Researcher: How does an antibody hold a surface where acidic and basic side chains crowd together beside a hydrophobic patch? That is the problem posed by this largely helical site on an Lrp/AsnC family transcriptional regulator from Thermoprotei.

The target sequence is: MPIYNVYIVSYDEKFIEEVERELSRLSRILKKSRSIVVKSLYYYRVECQGEEELGSALKRLVDVGVISWAKVERTMG

The starting antibody Fv is: VH: QVQLVQSGAEVKKPGASVKVSCKAFGYTFTSYDIHWVRQAPGQGLEWVGWINPNSGKTNYAQKFQGRVTMTRDTSISTAYMELSRLRSDDTAVYYCARFTFSSPGDNIWGQGTMVTVSS VL: DIQMTQSPSSVSASVGDRVTIACRASESVRKLFNWYQQRPGKAPQLLIYAASKLASGVPSRFSGSGSGTDFTLTINSLQPEDFATYYCQQYFSGPWTFGGGTKLEIK

Backbone model:
């Protein structure tokens, strides 16, 4: 299964549990951390079959204002 | 096919308890919260609470604190709602519904369970 | 708790009419907002999620709009199967709260 880096900005910490629940529905979370430099920046390394579903879920969260920004990028291994 | 199948209608006397079941089919049971919502005859919808089937964590509406208990058995993909010290105004159809926060379009409801509390 | 005030409580309309139903939240729910249709004797069915997105299988004559506190459901060119009760609902905070419902009746 491909592995992805997922970057999320959220200014409302109460929604991070819901974001992680969604990531776990679509993927297996291999690592997670929070930036000590950019306070609202969260990082996840995930294993999932398809980038499209993951990207669509994150876009829906951005559209409704739960997260401010998200990026998904495939790792090279 | 994704569906939630609830237990059958119940008739209870005041002071009794009722336990309604909600069995999930066609999806990974632990990936969605199960919400319970009731509807008194001729009335609107009232949220009772939710359970996270993976962790067992619950959250109940203030009105039901102390009278409701939500549980689950992940081995049979089934959620339960138990309401104790029943009174006549607990007469309602009780629905379970699955939900995810980021994909609310995956919202599927059970067929409902009529609970009648009569003296 | 976030109160959802739905209006009108009932509306009488004819097949082919355009109907608009309003829902107001007591505080901002952003776009974490659903519309449901409920036919007599049946469970509620999701029509609109995230304020404006059609649920699977819902005809395009249904539309939702709004953000924050003010939301509308519009039904263009009513069909016989659209005569039902409609509920708004917020999922911004638990407890979920629902509007009081709008009963759409045939004239």
């Amino acid at each position: 299964m491909p592995i992805y880096n997922v970057y999320i900005v959220s200014y409302d910490e109460k929604f991070i549990e819901e974001v992680e629940r969604e990531l776990s529905r679509l993927s297996r979370i291999l690592k997670k951390s929070r930036s000590i430099v950019v306070k609202s920046l969260y990082y996840y390394r995930v294993e999932c079959q398809g980038e499209e579903e993951l990207g669509s879920a994150l876009k829906r969260l951005v559209d409704v204002g739960v997260i401010s920004w998200a990026k998904v990028e495939r790792t090279m291994g | 096919q994704v569906q939630l199948v609830q237990s059958g209608a119940e008739v209870k006397k005041p002071g009794a308890s009722v336990k309604v079941s909600c069995k999930a089919f066609g999806y990974t049971f632990t990936s969605y919260d199960i919400h319970w919502v009731r509807q008194a005859p001729g009335q609107g919808l009232e949220w009772v609470g939710w359970i996270n089937p993976n962790s067992g964590k619950t959250n109940y509406a203030q009105k039901f604190q102390g009278r409701v208990t939500m549980t689950r058995d992940t081995s049979i993909s089934t959620a339960y709602m138990e309401l104790s010290r029943l009174r006549s105004d607990d007469t309602a159809v009780y629905y379970c519904a699955r939900f995810t926060f980021s994909s609310p379009g995956d919202n599927i409801w059970g067929q409902g369970t009529m609970v009648t509390v009569s003296s | 708790d976030i109160q959802m005030t739905q209006s009108p409580s009932s509306v009488s309309a004819s097949v082919g009419d355009r109907v608009t139903i309003a829902c107001r939240a007591s505080e901002s729910v952003r776009k974490l907002f659903n519309w449901y249709q409920q036919r007599p004797g049946k469970a509620p069915q999701l029509l609109i999620y995230a304020a404006s997105k059609l649920a699977s299988g819902v005809p395009s004559r249904f539309s939702g709009s709004g953000s924050g506190t003010d939301f509308t459901l519009t039904i263009n060119s009513l069909q016989p199967e659209d005569f039902a009760t409609y509920y708004c609902q917020q999922y911004f905070s638990g407890p979920w709260t629902f509007g009081g419902g709008t009963k759409l009746e045939i004239k």

HC and LC mark the binder's heavy and light chains, numbered sequentially along each chain rather than by an antibody scheme. What does the starting interface look like?

Modeller: Every structure and binding effect here is predicted from modelled interfaces, not measured. HC D33 forms a salt bridge with target R21, while lying near the like charge of target E18. HC F101 rests against target F15, E18 and V66, and HC S102 hydrogen-bonds to target E22. LC R30 pairs with target D12, while LC L32 and F92 cover the hydrophobic patch of target F15, V64 and V66. Each step is compared with the reference, meaning the best design so far.

Researcher: Could HC S102Y cost the binder some of its grip on the target?

Modeller: Yes, the predicted grip loosens. This CDR-H3 serine hydrogen-bonds to target E22, fits against E22 and L61, and makes a backbone hydrogen bond with target R60. With tyrosine, the binder has no reliable placement, so its new contacts are unknown. The ring may be too large for the space. The reference is unchanged.

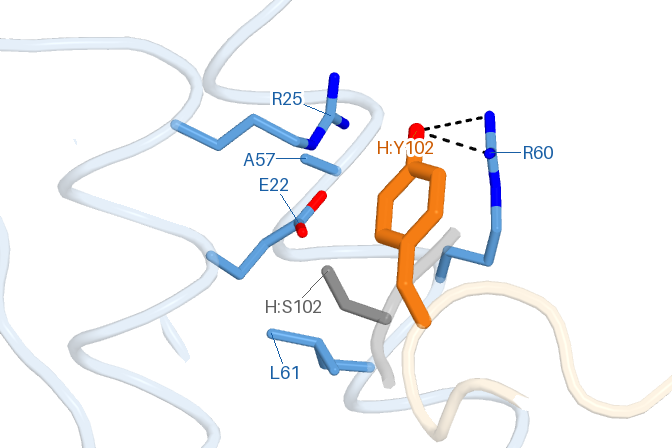
HC S102Y is shown with the old side chain in gray, the new one in orange, and target E22, R25, A57, R60 and L61 in blue. Here and below, any dashes link polar atoms that lie close in one sampled model; some don't hold up in repeat predictions, and the text doesn't count them.

Researcher: Would LC L32I be considered an affinity-maturing replacement?

Modeller: No, it is predicted to erode affinity. The leucine, in CDR-L1, lies against target V64 and V66, whereas the isoleucine variant cannot be positioned with confidence. Isoleucine is similarly hydrophobic but branches closer to the backbone, so shape probably matters here. Leucine stays.

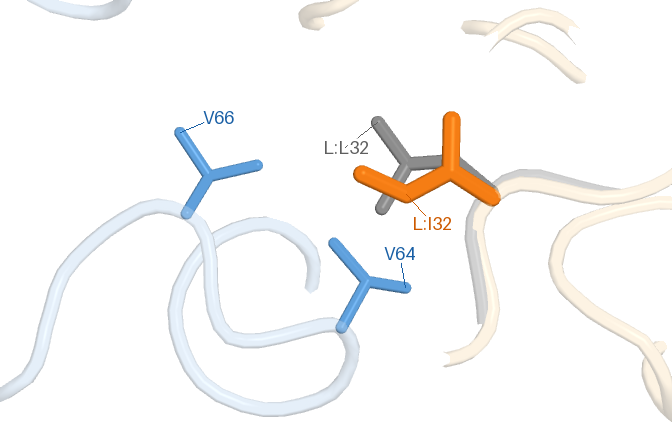
LC L32I is laid onto the earlier design's pose, beside target V64 and V66.

Researcher: My colleague thinks the LC F92Y variant binds more poorly than the reference. Is that true?

Modeller: No, predicted binding is comparable. In CDR-L3, phenylalanine contacts target F15. Tyrosine keeps that contact and also reaches target K14, while HC T100 gains a hydrogen bond to target E22. The additions bring no clear benefit, which suggests that the shared aromatic ring does the work. The replacement is not carried forward.

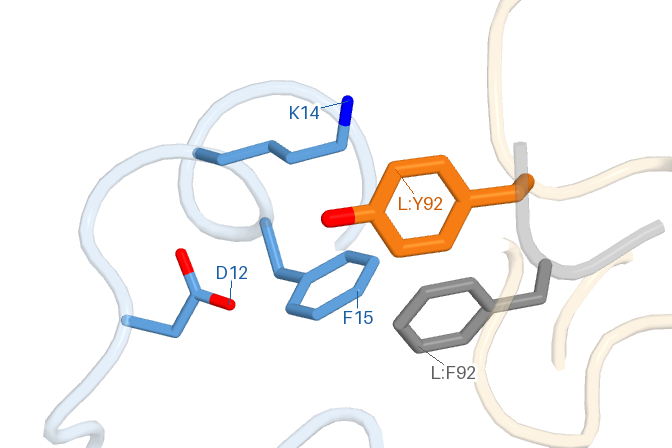
LC F92Y is shown with target D12, K14 and F15.

Researcher: True or false: the HC D33E/S102H variant and the reference bind about equally?

Modeller: False; the variant is predicted to bind worse. In the reference, HC D33 in CDR-H1 pairs with target R21, and HC S102 sits against target E22 and L61. The variant yields no trustworthy arrangement to compare. Glutamate keeps the charge but lengthens the reach, and histidine adds bulk. Either could disturb the fit, and neither is kept.

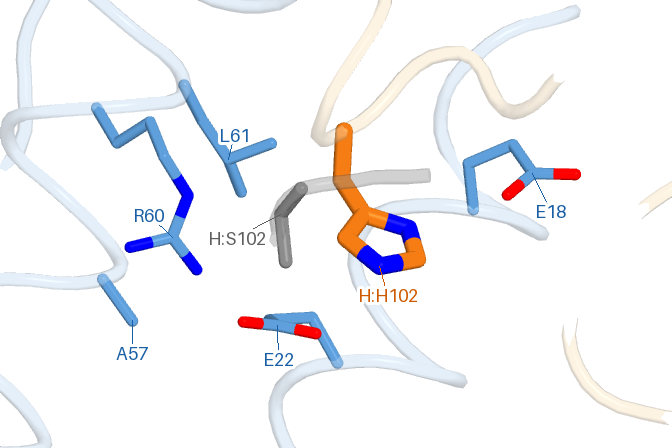
HC S102H is shown with target E18, E22, A57, R60 and L61.

Researcher: Say whether HC S102E raises binding.

Modeller: It doesn't; it lowers predicted binding, and the binder's position becomes uncertain. Serine's hydrogen-bond partner is target E22, so glutamate could bring two negative charges together. Since tyrosine also fares badly, size may be the common problem. Serine remains.

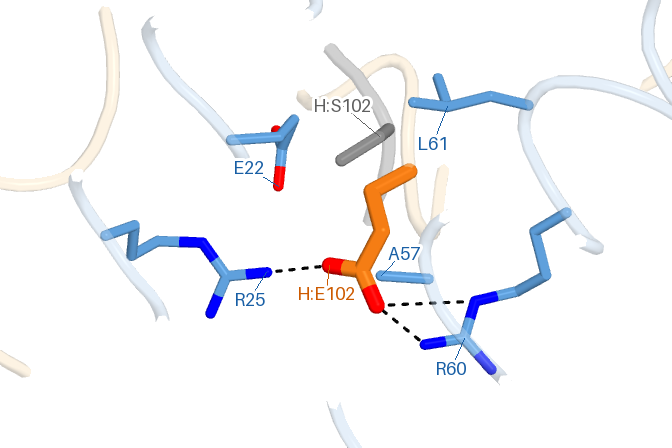
HC S102E is shown with target E22, R25, A57, R60 and L61.

Researcher: Could HC D33A weaken the binder's hold?

Modeller: Yes, the modelled hold weakens, and no dependable pose emerges. Alanine removes the charge near target E18, but it also cannot form the salt bridge with target R21. I infer that the attraction is worth more than the repulsion costs. Aspartate stays.

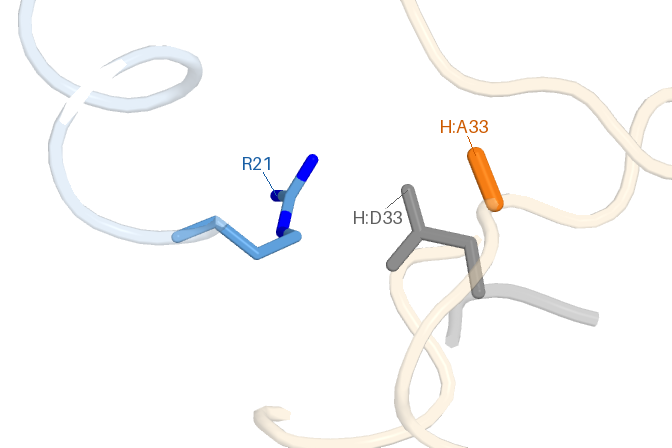
HC D33A is shown with target R21.

Researcher: Would LC L32Y count as affinity maturation?

Modeller: No, computed affinity falls. Leucine's fit against target V64 and V66 gives way to a complex too uncertain to read. Together with isoleucine, this suggests a spot that accepts neither different branching nor a large ring. The starting design is still the reference.

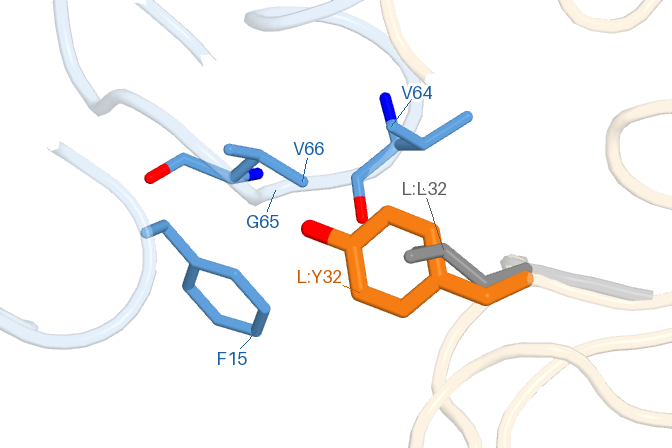
LC L32Y is laid onto the earlier design's pose, beside target F15, V64, G65 and V66.

Researcher: Is my colleague right that HC T30E/N52D binds more poorly than the reference?

Modeller: No, it is predicted to bind far more strongly. HC N52, in CDR-H2, only grazes target R21, whereas aspartate lies against it and forms salt bridges with target R21 and R25. HC T30, in CDR-H1, has no steady contact, and glutamate there just reaches target R25. Elsewhere, target E22 gains a hydrogen bond from HC T100 and a backbone one from HC S102, while LC L32 loses its packing against target V64.

Added negative charge plausibly suits these neighbouring arginines. The contacts point toward HC D52, but the replacements arrive together, so neither can take the credit alone. Both enter the new reference.

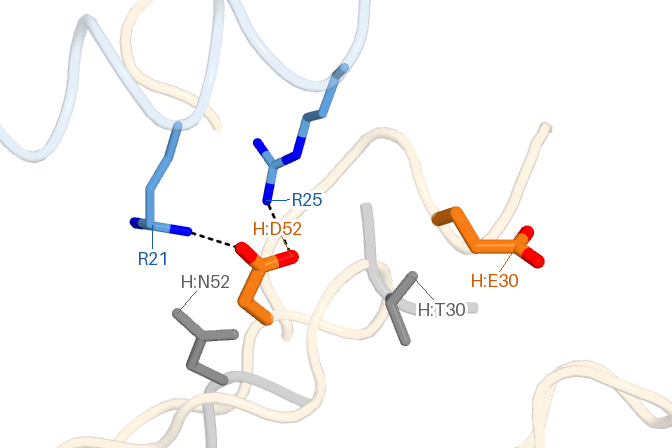
HC T30E/N52D is shown with target R21 and R25.

Researcher: Claim: the LC Y91F variant and this reference bind about equally. True or false?

Modeller: False; the variant binds better in the prediction. This CDR-L3 tyrosine has no lasting contact with the target. Phenylalanine settles against target V64, and LC L32 regains that valine too. Removing the hydroxyl probably lets the ring sit more comfortably by a nonpolar surface. LC Y91F joins the reference.

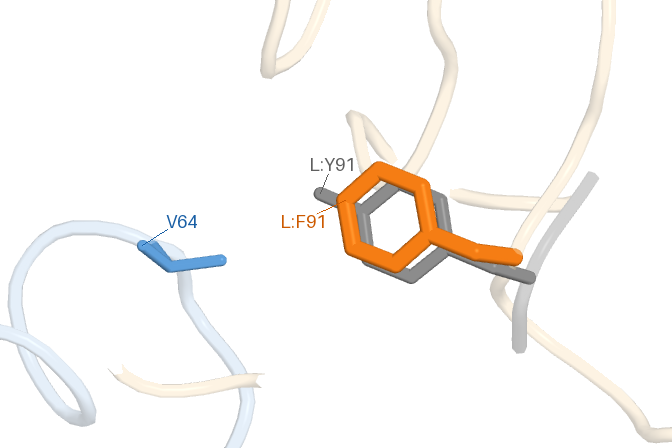
LC Y91F is shown with target V64.

Researcher: Tell me whether HC W50E raises binding.

Modeller: It doesn't; predicted binding drops. The CDR-H2 tryptophan lies against target R21, which glutamate hardly reaches, and HC S102 loses its backbone hydrogen bond to target E22. A broad aromatic face can support an arginine through packing and cation–π attraction, and an acid here seems a poor substitute. Tryptophan is retained.

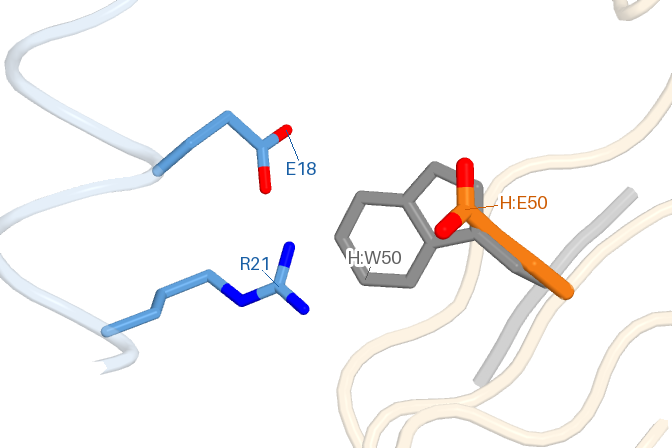
HC W50E is shown with target E18 and R21.

Researcher: Could LC L32A cost the binder some grip?

Modeller: Yes, the grip is expected to loosen. Leucine now contacts target F15 and V64, while alanine merely brushes V64. LC R30 gains packing against target G65, and LC K31 gains packing and a backbone-to-backbone hydrogen bond with target V64. However, HC F101 loses target F15, HC N54 loses target R25, and HC S102 loses its backbone bond to target E22. Alanine apparently leaves a gap that shifts the wider interface. Leucine stays, ahead of the smaller, larger and differently branched alternatives.

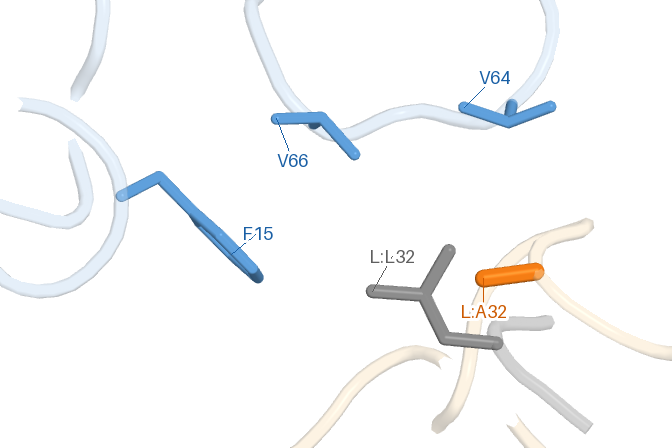
LC L32A is shown with target F15, V64 and V66.

Researcher: Would LC G94Y be an affinity-maturing replacement?

Modeller: Yes, it is predicted to mature affinity. Glycine at this CDR-L3 position makes no consistent contact, whereas tyrosine hydrogen-bonds to target E18. Its length and hydroxyl suit an acidic partner, and that gain seems to outweigh the loss of a backbone hydrogen bond between LC F92 and target K14. This variant becomes the reference.

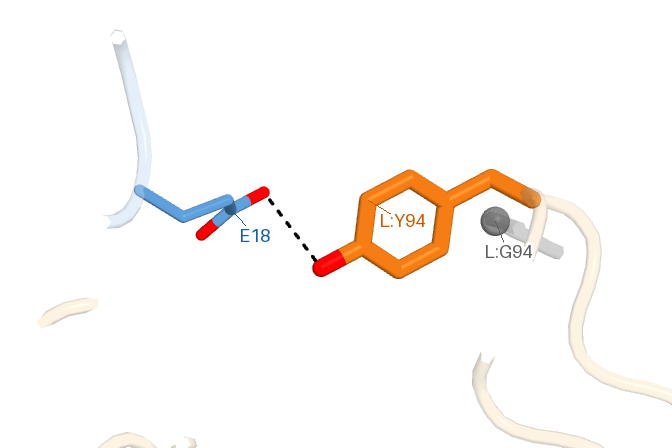
LC G94Y is shown with target E18.

Researcher: My colleague expects LC K31R to bind more poorly than the reference. What is your opinion?

Modeller: Modelled binding is comparable. The CDR-L1 lysine skims target D63 and V64, and arginine skims those and G65. Both are positive, and neither forms a salt bridge with target D63, so the position looks peripheral. The reference keeps lysine.

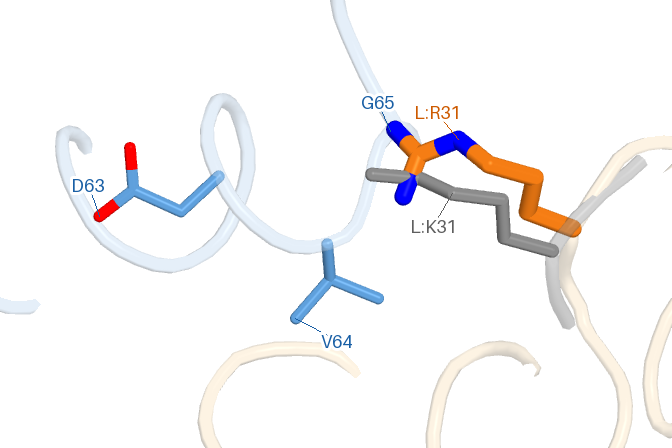
LC K31R is shown with target D63, V64 and G65.

Researcher: True or false: HC W50E/T100K binds about as well as the reference?

Modeller: False; it is predicted to bind far worse. HC E50 now makes a salt bridge with target R21, but gives up tryptophan's packing and sits near the negative target E18. In CDR-H3, HC T100 hydrogen-bonds to target E22; lysine only leans against that residue and brings its charge near target R60. HC S103 loses its hydrogen bond to that arginine, although HC D33 gains packing against target R21.

Each new charge thus meets a like charge, which may explain the large drop. HC W50E is already unfavourable on an earlier reference, but the share due to HC T100K is not isolated. Neither is kept.

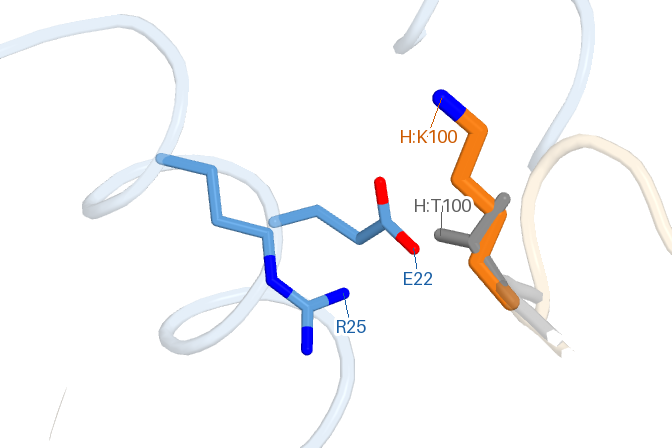
HC T100K is shown with target E22 and R25.

Researcher: Say whether HC S102A/LC F92Y raises binding.

Modeller: It doesn't; computed binding is flat. Alanine loses serine's hydrogen bonds to target E22, keeps the backbone bond to target R60, and rests against target E22 and L61 instead of A57 and L61. LC Y92 preserves packing with target K14 and F15, adding a hydrogen bond to target D12 and a backbone one to K14. Gains may offset losses. However, LC F92Y alone is neutral in the earlier step, which hints that smallness matters more than the hydroxyl at HC 102. The reference stands.

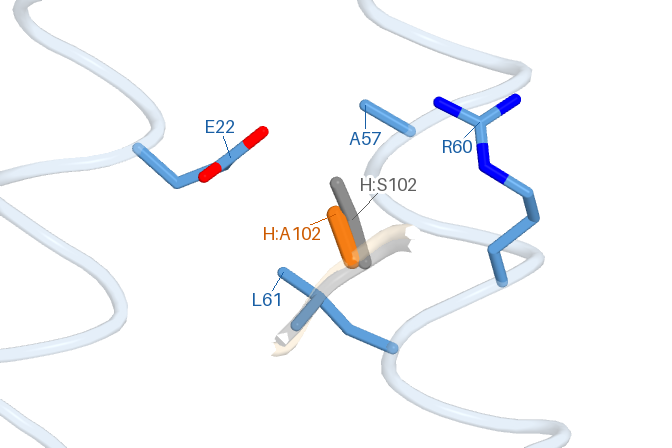
HC S102A is shown with target E22, A57, R60 and L61.

Researcher: Could HC Y32F cost the binder some of its hold?

Modeller: No, the predicted hold stays as before. Either ring at this CDR-H1 position makes only glancing contact with target R25, so the hydroxyl appears dispensable. LC F92 regains its backbone hydrogen bond to target K14, while HC S103 loses its bond to target R60. The replacement is not adopted.

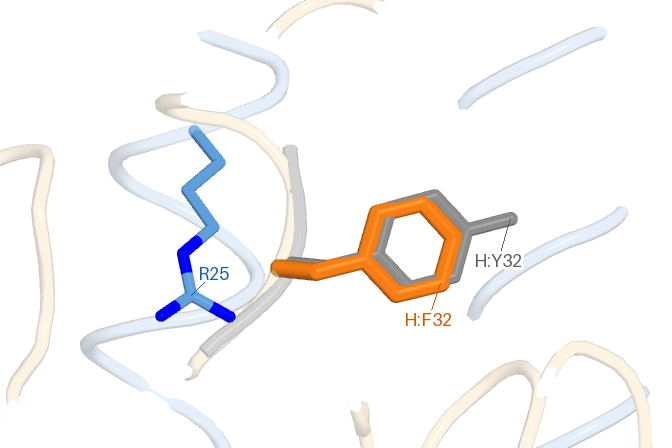
HC Y32F is shown with target R25.

Researcher: Which design comes out best overall?

Modeller: The one carrying HC T30E/N52D and LC Y91F/G94Y. It is predicted to bind far better than the start, and its interface is modelled with confidence.

Its sequence is: VH: QVQLVQSGAEVKKPGASVKVSCKAFGYTFESYDIHWVRQAPGQGLEWVGWIDPNSGKTNYAQKFQGRVTMTRDTSISTAYMELSRLRSDDTAVYYCARFTFSSPGDNIWGQGTMVTVSS VL: DIQMTQSPSSVSASVGDRVTIACRASESVRKLFNWYQQRPGKAPQLLIYAASKLASGVPSRFSGSGSGTDFTLTINSLQPEDFATYYCQQFFSYPWTFGGGTKLEIK

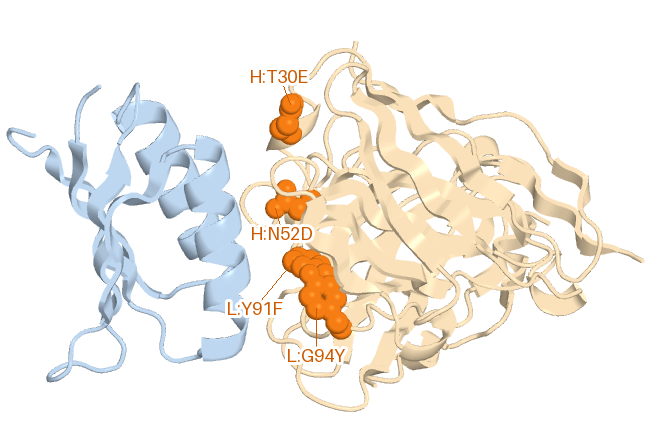
The whole final complex is shown with the target in pale blue, the binder in pale orange, and the side chains that differ from the start as orange spheres.

Researcher: What does this target want from a binder?

Modeller: The predictions favor acids at HC 33 and 52 facing target R21 and R25, with tryptophan at HC 50 supporting R21. HC E30 accompanies them, though its own contribution is unknown. Target E18 and E22 are met by neutral hydrogen-bond donors, LC Y94 and HC T100 respectively, while LC R30 pairs with target D12 and HC K57 with target E17. Over target F15, V64 and V66, the favored cover is hydrophobic: HC F101 and P104, leucine at LC 32, phenylalanine at LC 91 and an aromatic ring at LC 92. HC 102 is best kept small.

The predictions argue against enlarging HC 102, reshaping LC L32, removing the acid at HC 33 or trading HC W50 for an acid. Because opposite charges lie so close together on this target, any added charge needs checking against all its neighbours.